Interviewer: The target is the zinc-dependent sulfurtransferase SufU.

Target sequence: MNGLDSLYQELILDHSKHPHGQGLSPEEGRTASSHQHNPMCGDDITLRVRVDEAGERIVDLSWEGSGCSISQASASMLAALIEEDGGEAGLPREDAVKLIDGFREALRSRGAIPLDEETFADAAALSGVSKFSARVKCAMLAWVALEDALARA

Starting minibinder sequence: GQHARDEARNDRILEIFLEILDVLEGFRHEMRARAAREGRSSEAHERLHDLWWDQFVETFRMVGRAGSLEEKERILRDYRDWLRAQVALQ

Structure prediction before any mutation:
């Protein structure tokens, strides 16, 4: 465990108050949306993805919703990660799927598998959440929404 | 050993952090629900929530400057306990 836990908690607070990617983009081009709900905490998200014409790269990710600070921060961190990893060309669909699978594995590990900062960037701040089962669903909500939206796109 | 004790304390620090988030979110939710039931504005309670949120951010700056994990946990625990008392007065 590194000595940067206070920095990670500051990232959670910042992302929840200043979210990246919030505000649904228009349904233009090849788009799909997913609506996900966590009944335990009342979290609600709609996430929209646009892919290129070939369906190979994510070129836009946007979301809106209401919920706890963990679900909001996670959606923001996901949006920032997809934008950063994709750059101008957009993130390959298969790379996004790998990110989602890795995030799920870590969050379901009850702390056994940390979120690697080089892979997950700011979302690595959620690594410790896997030890708190009530928060795992909050943290996963946006990632499940992206997975579903990509399957529909 | 020392690594196990540090990991346990980091987990406790995160747990307290999450508890503070729950208190703040629960306050905002309850005050909005109360205002809706009474047909009133919740603006004063929203400002109070924002003030407590800003104090929480400053608390993490103190946590970042603390010299030990024990002190970091104490700072957060003290804020959590204070905040719970403030919410109970509302």
């Amino acid at each position: 465990m590194n000595g940067l836990d206070s920095l990670y908690q500051e990232l959670i607070l910042d992302h929840s108050k200043h979210p990246h990617g919030q505000g649904l983009s228009p349904e233009e081009g090849r788009t799909a949306s997913s609506h996900q709900h966590n009944p335990m905490c009342g979290d609600d998200i709609t996430l929209r993805v646009r892919v290129d014409e070939a369906g190979e790269r994510i070129v836009d990710l946007s979301w809106e919703g209401s919920g706890c600070s963990i679900s909001q921060a996670s959606a923001s961190m996901l949006a920032a990660l997809i934008e950063e990893d994709g750059g101008e060309a957009g993130l390959p669909r298969e790379d996004a799927v790998k990110l989602i699978d890795g995030f799920r594995e870590a969050l379901r590990s009850r702390g056994a598998i940390p979120l690697d900062e080089e892979t997950f960037a700011d979302a690595a701040a959620l690594s410790g959440v896997s030890k708190f089962s009530a928060r795992v669903k909050c943290a996963m909500l946006a990632w499940v929404a992206l997975e579903d939206a990509l399957a529909r796109a | 050993g020392q690594h196990a004790r540090d990991e346990a304390r980091n987990d406790r620090i995160l747990e307290i952090f999450l508890e503070i988030l729950d208190v703040l979110e629960g306050f905002r939710h309850e005050m909005r629900a109360r205002a809706a039931r009474e047909g009133r504005s919740s603006e004063a309670h929203e400002r109070l929530h924002d003030l407590w949120w800003d104090q929480f951010v400053e608390t993490f700056r103190m946590v970042g400057r603390a010299g030990s994990l024990e002190e970091k946990e104490r700072i957060l625990r003290d804020y959590r306990d204070w905040l719970r008392a403030q919410v109970a007065l509302q």

Designer: Every structure and binding effect we discuss is computed, not measured.

Interviewer: What does W53→F do in the binder's second helix?

Designer: It is predicted to improve binding and gives us the working design. Both rings rest against target L13 and K17, while binder N10 loses touch with target M1. The smaller ring may fit more comfortably, but the contacts don't explain the gain.

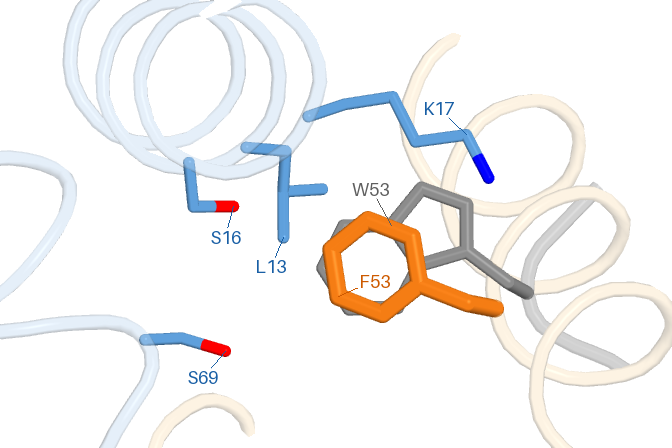
W53→F, with the old side chain in gray, the new one in orange, and target L13, S16, K17 and S69 in blue. Throughout, dashed lines are the polar contacts of just the one model drawn; the text goes by what most predictions agree on, which may be fewer bonds.

Interviewer: And F17→M, in the first helix?

Designer: Predicted affinity decreases, so F17 stays. Its ring lies against target Q9, I12 and L13. The methionine variant cannot be placed reliably, so it is only a guess that a flexible chain covers this patch less well.

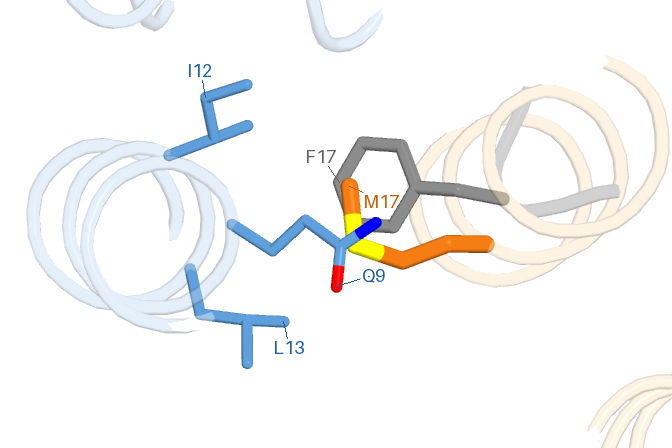
F17→M beside target Q9, I12 and L13.

Interviewer: What about E25→D, further along that helix?

Designer: Predicted affinity increases sharply, and the mutation is kept. Glutamate touches target C68 and hydrogen-bonds to the backbone of target S69. Aspartate preserves that, settles against S69 and also bonds to its side chain. The shorter reach probably positions the carboxylate to meet backbone and hydroxyl together.

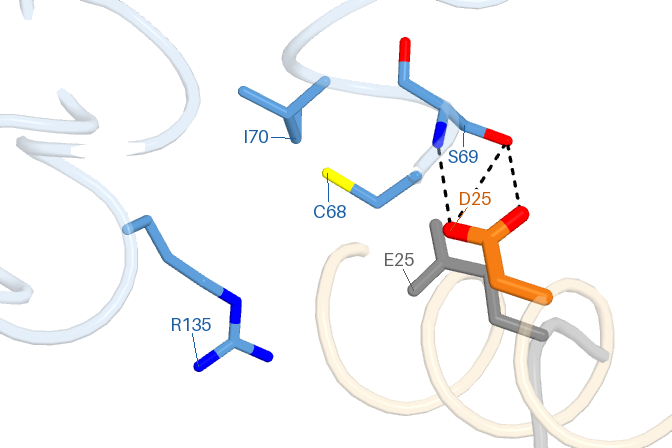
E25→D with target C68, S69, I70 and R135.

Interviewer: How does the opposite exchange, D11→E, fare?

Designer: It scores about level with the working design, so D11 remains. A salt bridge to target K131 gives way to packing against K131 and neighboring F132, possibly an even trade.

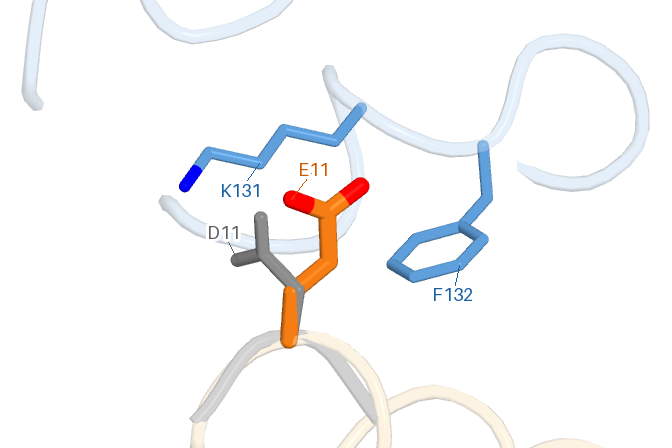
D11→E near target K131 and F132.

Interviewer: Back on the second helix, what happens with F53→I?

Designer: The calculation strongly disfavors it. Isoleucine still reaches target K17 but not L13, and binder V57 loses L13 as well. A short, branched side chain apparently cannot span the surface that either aromatic ring covers. We keep F53.

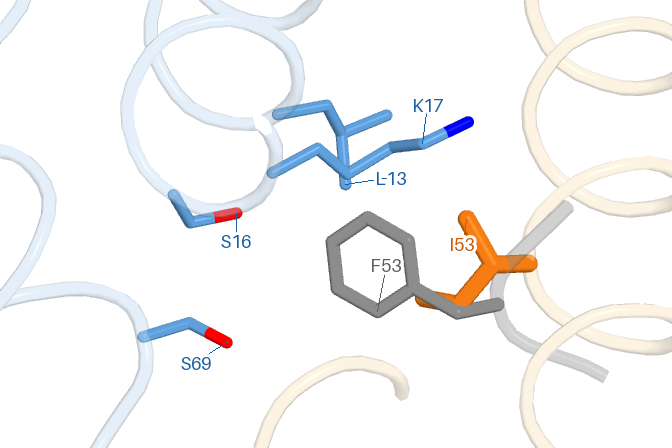
F53→I with target L13, S16, K17 and S69.

Interviewer: And D25→L?

Designer: That is expected to hurt, so D25 stays. Leucine touches target S69 but has no side-chain group to hydrogen-bond with it. The interface also shifts: binder D22 takes over the bonds to S69 and binder H29 meets target S66, while binder L14 leaves target G128, and binder E15 and L18 leave target F132. The aspartate may help hold the whole helix in register.

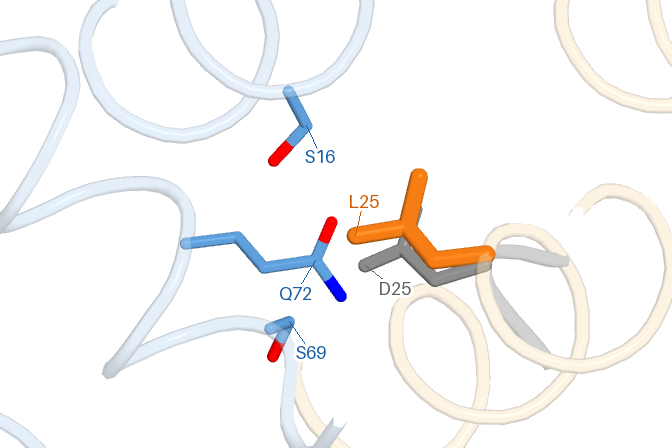
D25→L, with the old binder laid onto the new pose, near target S16, S69 and Q72.

Interviewer: What does the pair N10→R + F60→T do?

Designer: This variant scores above the working design and replaces it. In the first helix, N10 only grazes target N2 and D5, whereas arginine leans on target M1. In the second, F60 covers target S6, Q9, E10 and L13, whereas threonine keeps Q9 and has a backbone hydrogen bond with S6. Binder R61 also gains a salt bridge to target E10, perhaps because removing the ring makes room. Neither mutation can be credited alone.

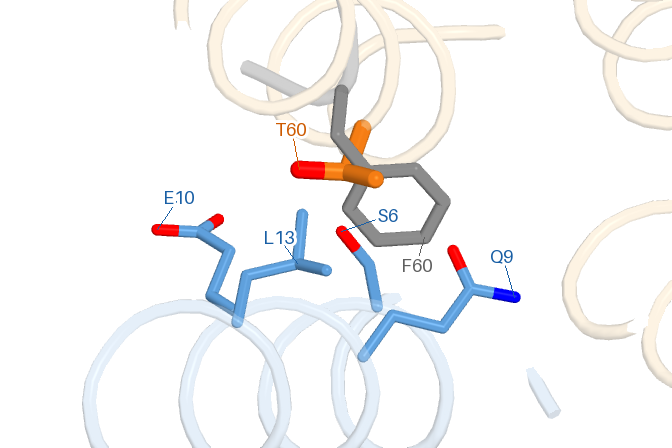
F60→T with target S6, Q9, E10 and L13.

Interviewer: How about L18→Q + R61→L?

Designer: Predicted affinity decreases steeply, and neither is kept. Binder L18 nestles among target I70, F132 and R135, but glutamine retains only F132. Leucine at 61 still touches target E10 but cannot pair with its charge. Either the lost nonpolar packing or the lost salt bridge could be responsible, or both.

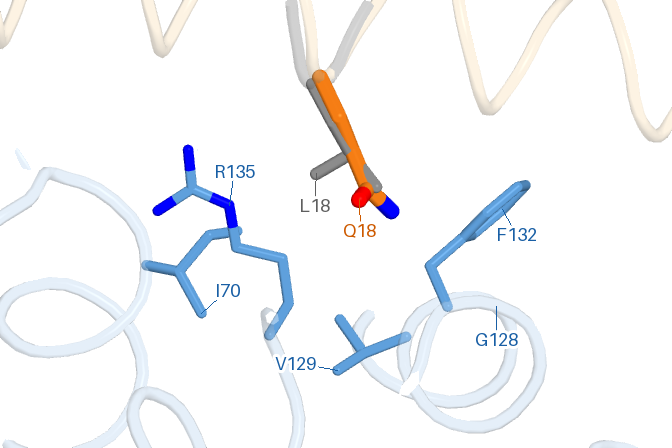
L18→Q with target I70, G128, V129, F132 and R135.

Interviewer: What about L76→Y, in the third helix?

Designer: It is expected to help, and it joins the working design. Leucine hardly reaches target Q9, while the longer tyrosine lies against it and forms a hydrogen bond, a plausible source of the gain. Elsewhere, binder L18 gains a backbone hydrogen bond with target R135, and binder T60 meets target E10. Binder T60 and G64 give up their backbone bonds with target S6, and binder K72 leaves target N2.

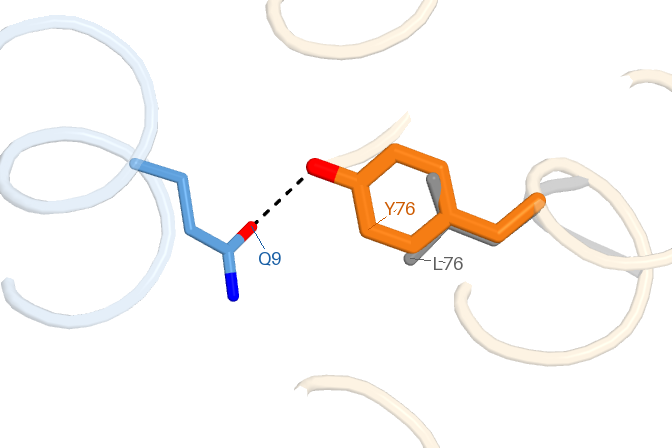
L76→Y beside target Q9.

Interviewer: And D50→Q + V57→Q, both in the second helix?

Designer: Predicted affinity is essentially unchanged, so the pair is left out. Position 50 loses its salt bridge to target K17. Glutamine at 57 keeps valine's contact with target L13 and adds hydrogen bonds to target D14 and K17. Those may offset the losses, which also include binder R61's bridge to target E10 and binder L18's packing against target R135.

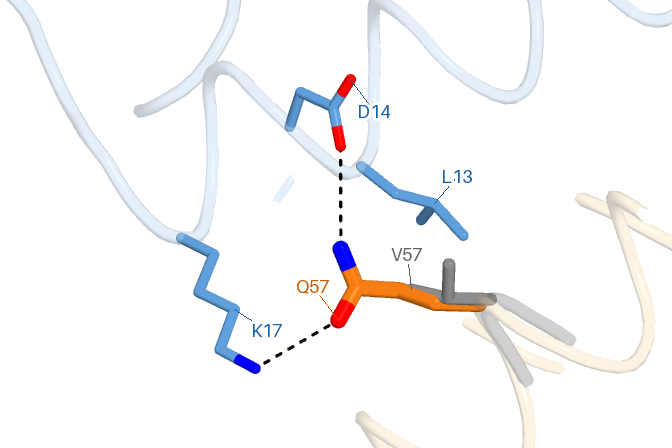
V57→Q with target L13, D14 and K17.

Interviewer: What comes of F17→V + D25→Y?

Designer: Together they are predicted to impair binding severely, and both are dropped. Valine touches target Q9 but loses I12 and L13. Tyrosine lies against target G67 and C68 without aspartate's hydrogen bonds to S69, and binder L21 loses target I70. Both sites probably suffer, though their shares can't be separated.

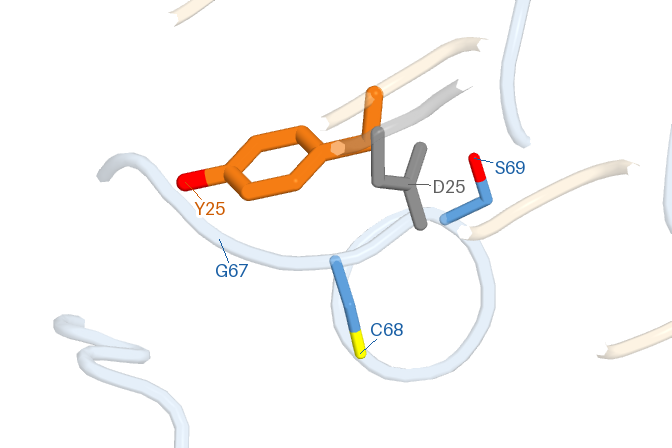
D25→Y with target G67, C68 and S69.

Interviewer: And F17→H on its own?

Designer: It scores below the working design, which keeps F17. Histidine holds on to target Q9 and L13 but misses I12, although binder G64 regains its backbone bond with target S6. A smaller, more polar ring seems a poorer match for this largely hydrophobic patch.

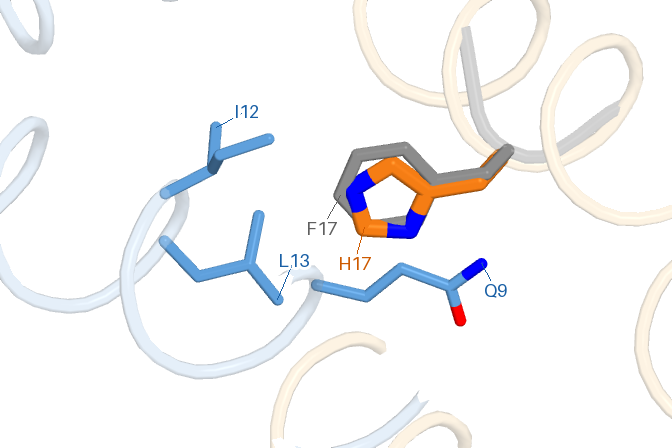
F17→H beside target Q9, I12 and L13.

Interviewer: How does L18→Y compare?

Designer: The calculation has no real preference, so L18 remains. Tyrosine keeps target I70, F132 and R135, adds contact with V129, and hydrogen-bonds to that residue's backbone, while the backbone bond with R135 disappears. There appears to be room for a ring here, but no net reward.

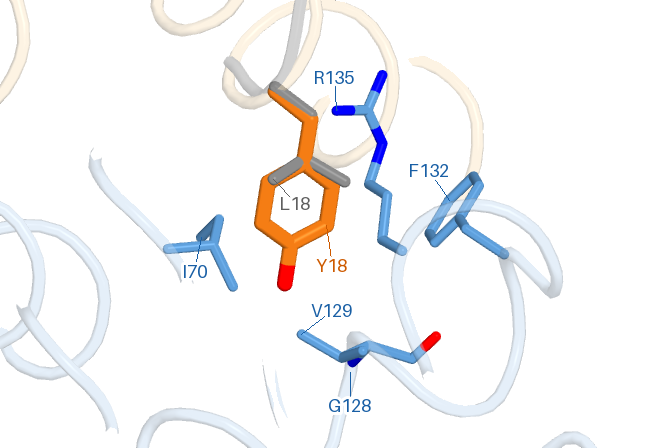
L18→Y with target I70, G128, V129, F132 and R135.

Interviewer: What about R40→D, in a binder loop?

Designer: It scores about the same and isn't adopted. Neither side chain has a lasting contact with the target, which probably explains why reversing the charge matters so little.

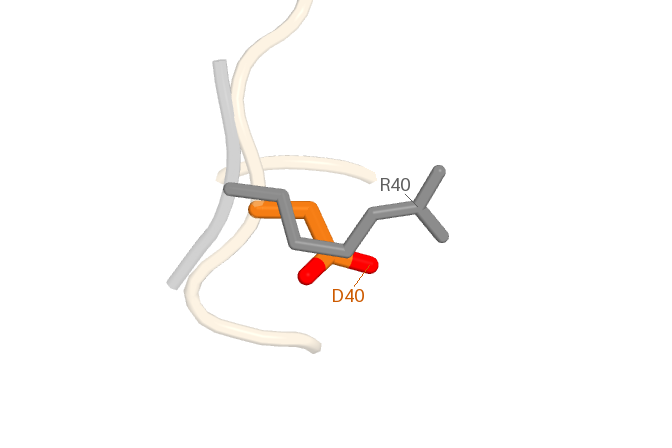
R40→D, with no target residue close enough to be drawn.

Interviewer: And E15→N, in the first helix?

Designer: Predicted binding holds steady, and E15 stays. Both side chains touch target F132, so that contact doesn't seem to require a charge.

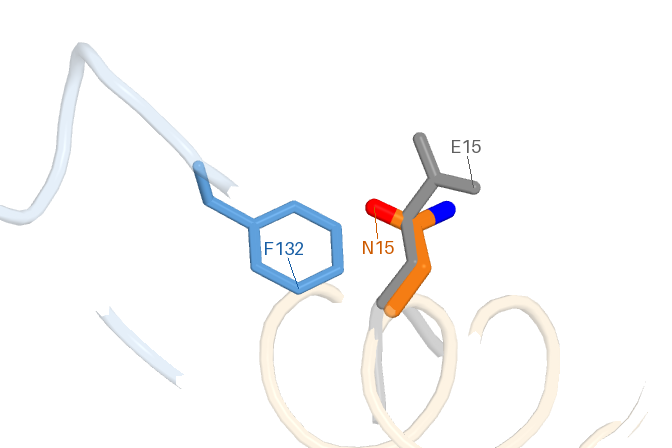
E15→N beside target F132.

Interviewer: What does R10→S do?

Designer: It is expected neither to help nor to hurt, so R10 is retained. In the working design, arginine hydrogen-bonds to target N2, which serine only brushes. That bond looks dispensable, hinting that F60→T matters more in the earlier pair, though no variant tests that mutation alone.

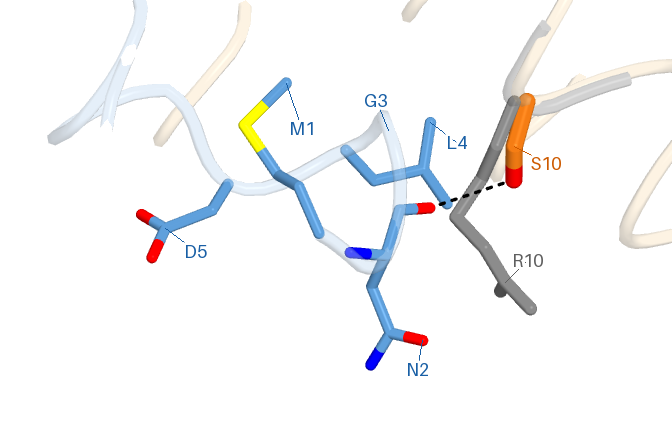
R10→S with target M1, N2, G3, L4 and D5.

Interviewer: How about F17→R?

Designer: It scores far below the working design and is set aside. Arginine touches and hydrogen-bonds to target Q9 but abandons I12 and L13. Binder Y76 loses its hold on Q9, and binder L21 loses L13. The charged side chain probably both uncovers the hydrophobic patch and competes with the tyrosine.

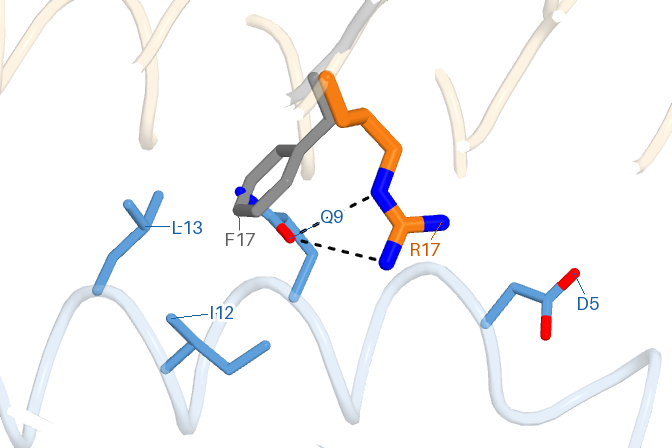
F17→R with target D5, Q9, I12 and L13.

Interviewer: And L21→Y + D22→Y, in the first helix?

Designer: That variant is heavily disfavored by the calculation, and neither mutation is kept. Tyrosine at 21 retains leucine's contacts with target L13, S69 and I70, adds I12 and S16, and hydrogen-bonds to S16 and the S69 backbone. Tyrosine at 22 lies against target C68, I70 and R135, but the salt bridge to R135 is gone, and binder L18 loses that arginine too. The lost charge pairing, or crowding by the large rings, may outweigh the added contact.

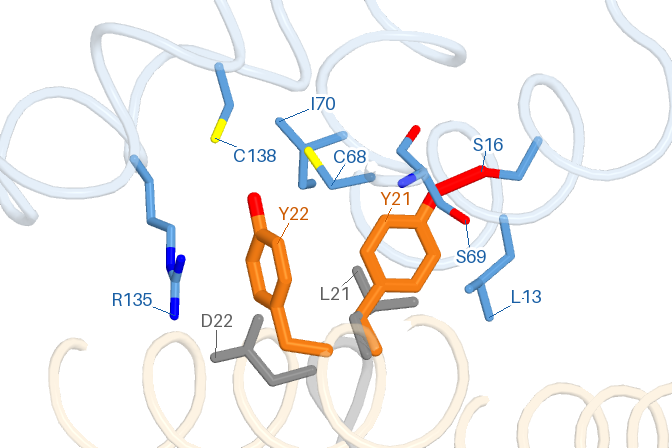
L21→Y + D22→Y with target L13, S16, C68, S69, I70, R135 and C138.

Interviewer: Which design comes out best overall?

Designer: The one carrying N10→R + E25→D + W53→F + F60→T + L76→Y. Its predicted affinity is far above that of the start, and its interface is modelled with confidence.

Final sequence: GQHARDEARRDRILEIFLEILDVLDGFRHEMRARAAREGRSSEAHERLHDLWFDQFVETTRMVGRAGSLEEKERIYRDYRDWLRAQVALQ

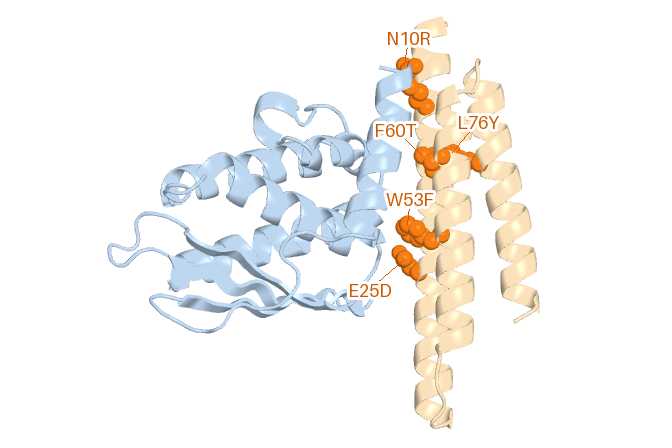
The whole final complex, with the target in pale blue, the binder in pale orange and the side chains that differ from the start as orange spheres.

Interviewer: So what does this target want from a binder?

Designer: The predictions favor a hydrophobic center around target I12 and L13, covered by phenylalanines at binder positions 17 and 53 with support from L21, F56 and V57. Beside it, binder position 18 seems to need a substantial nonpolar surface against target I70 and F132, which leucine or tyrosine can supply.

Around that center, they favor well-placed polar groups. The clearest is aspartate at binder position 25, bonding to target S69, followed by tyrosine at 76, reaching target Q9. Threonine at binder position 60 is favored together with R10. Binder D22 and R61 form salt bridges with target R135 and E10, though neither bridge is tested alone. Binder positions 10, 11, 15 and 40 tolerate the single substitutions tried.

The calculations argue against replacing binder F17 with smaller, more flexible or charged residues, trading the ring at 53 for isoleucine, putting a hydrophobic side chain at 25, combining Q18 with L61, or placing tyrosines at both 21 and 22. Touching more of the target does not by itself raise predicted affinity; the side chain's shape and chemistry have to suit the spot.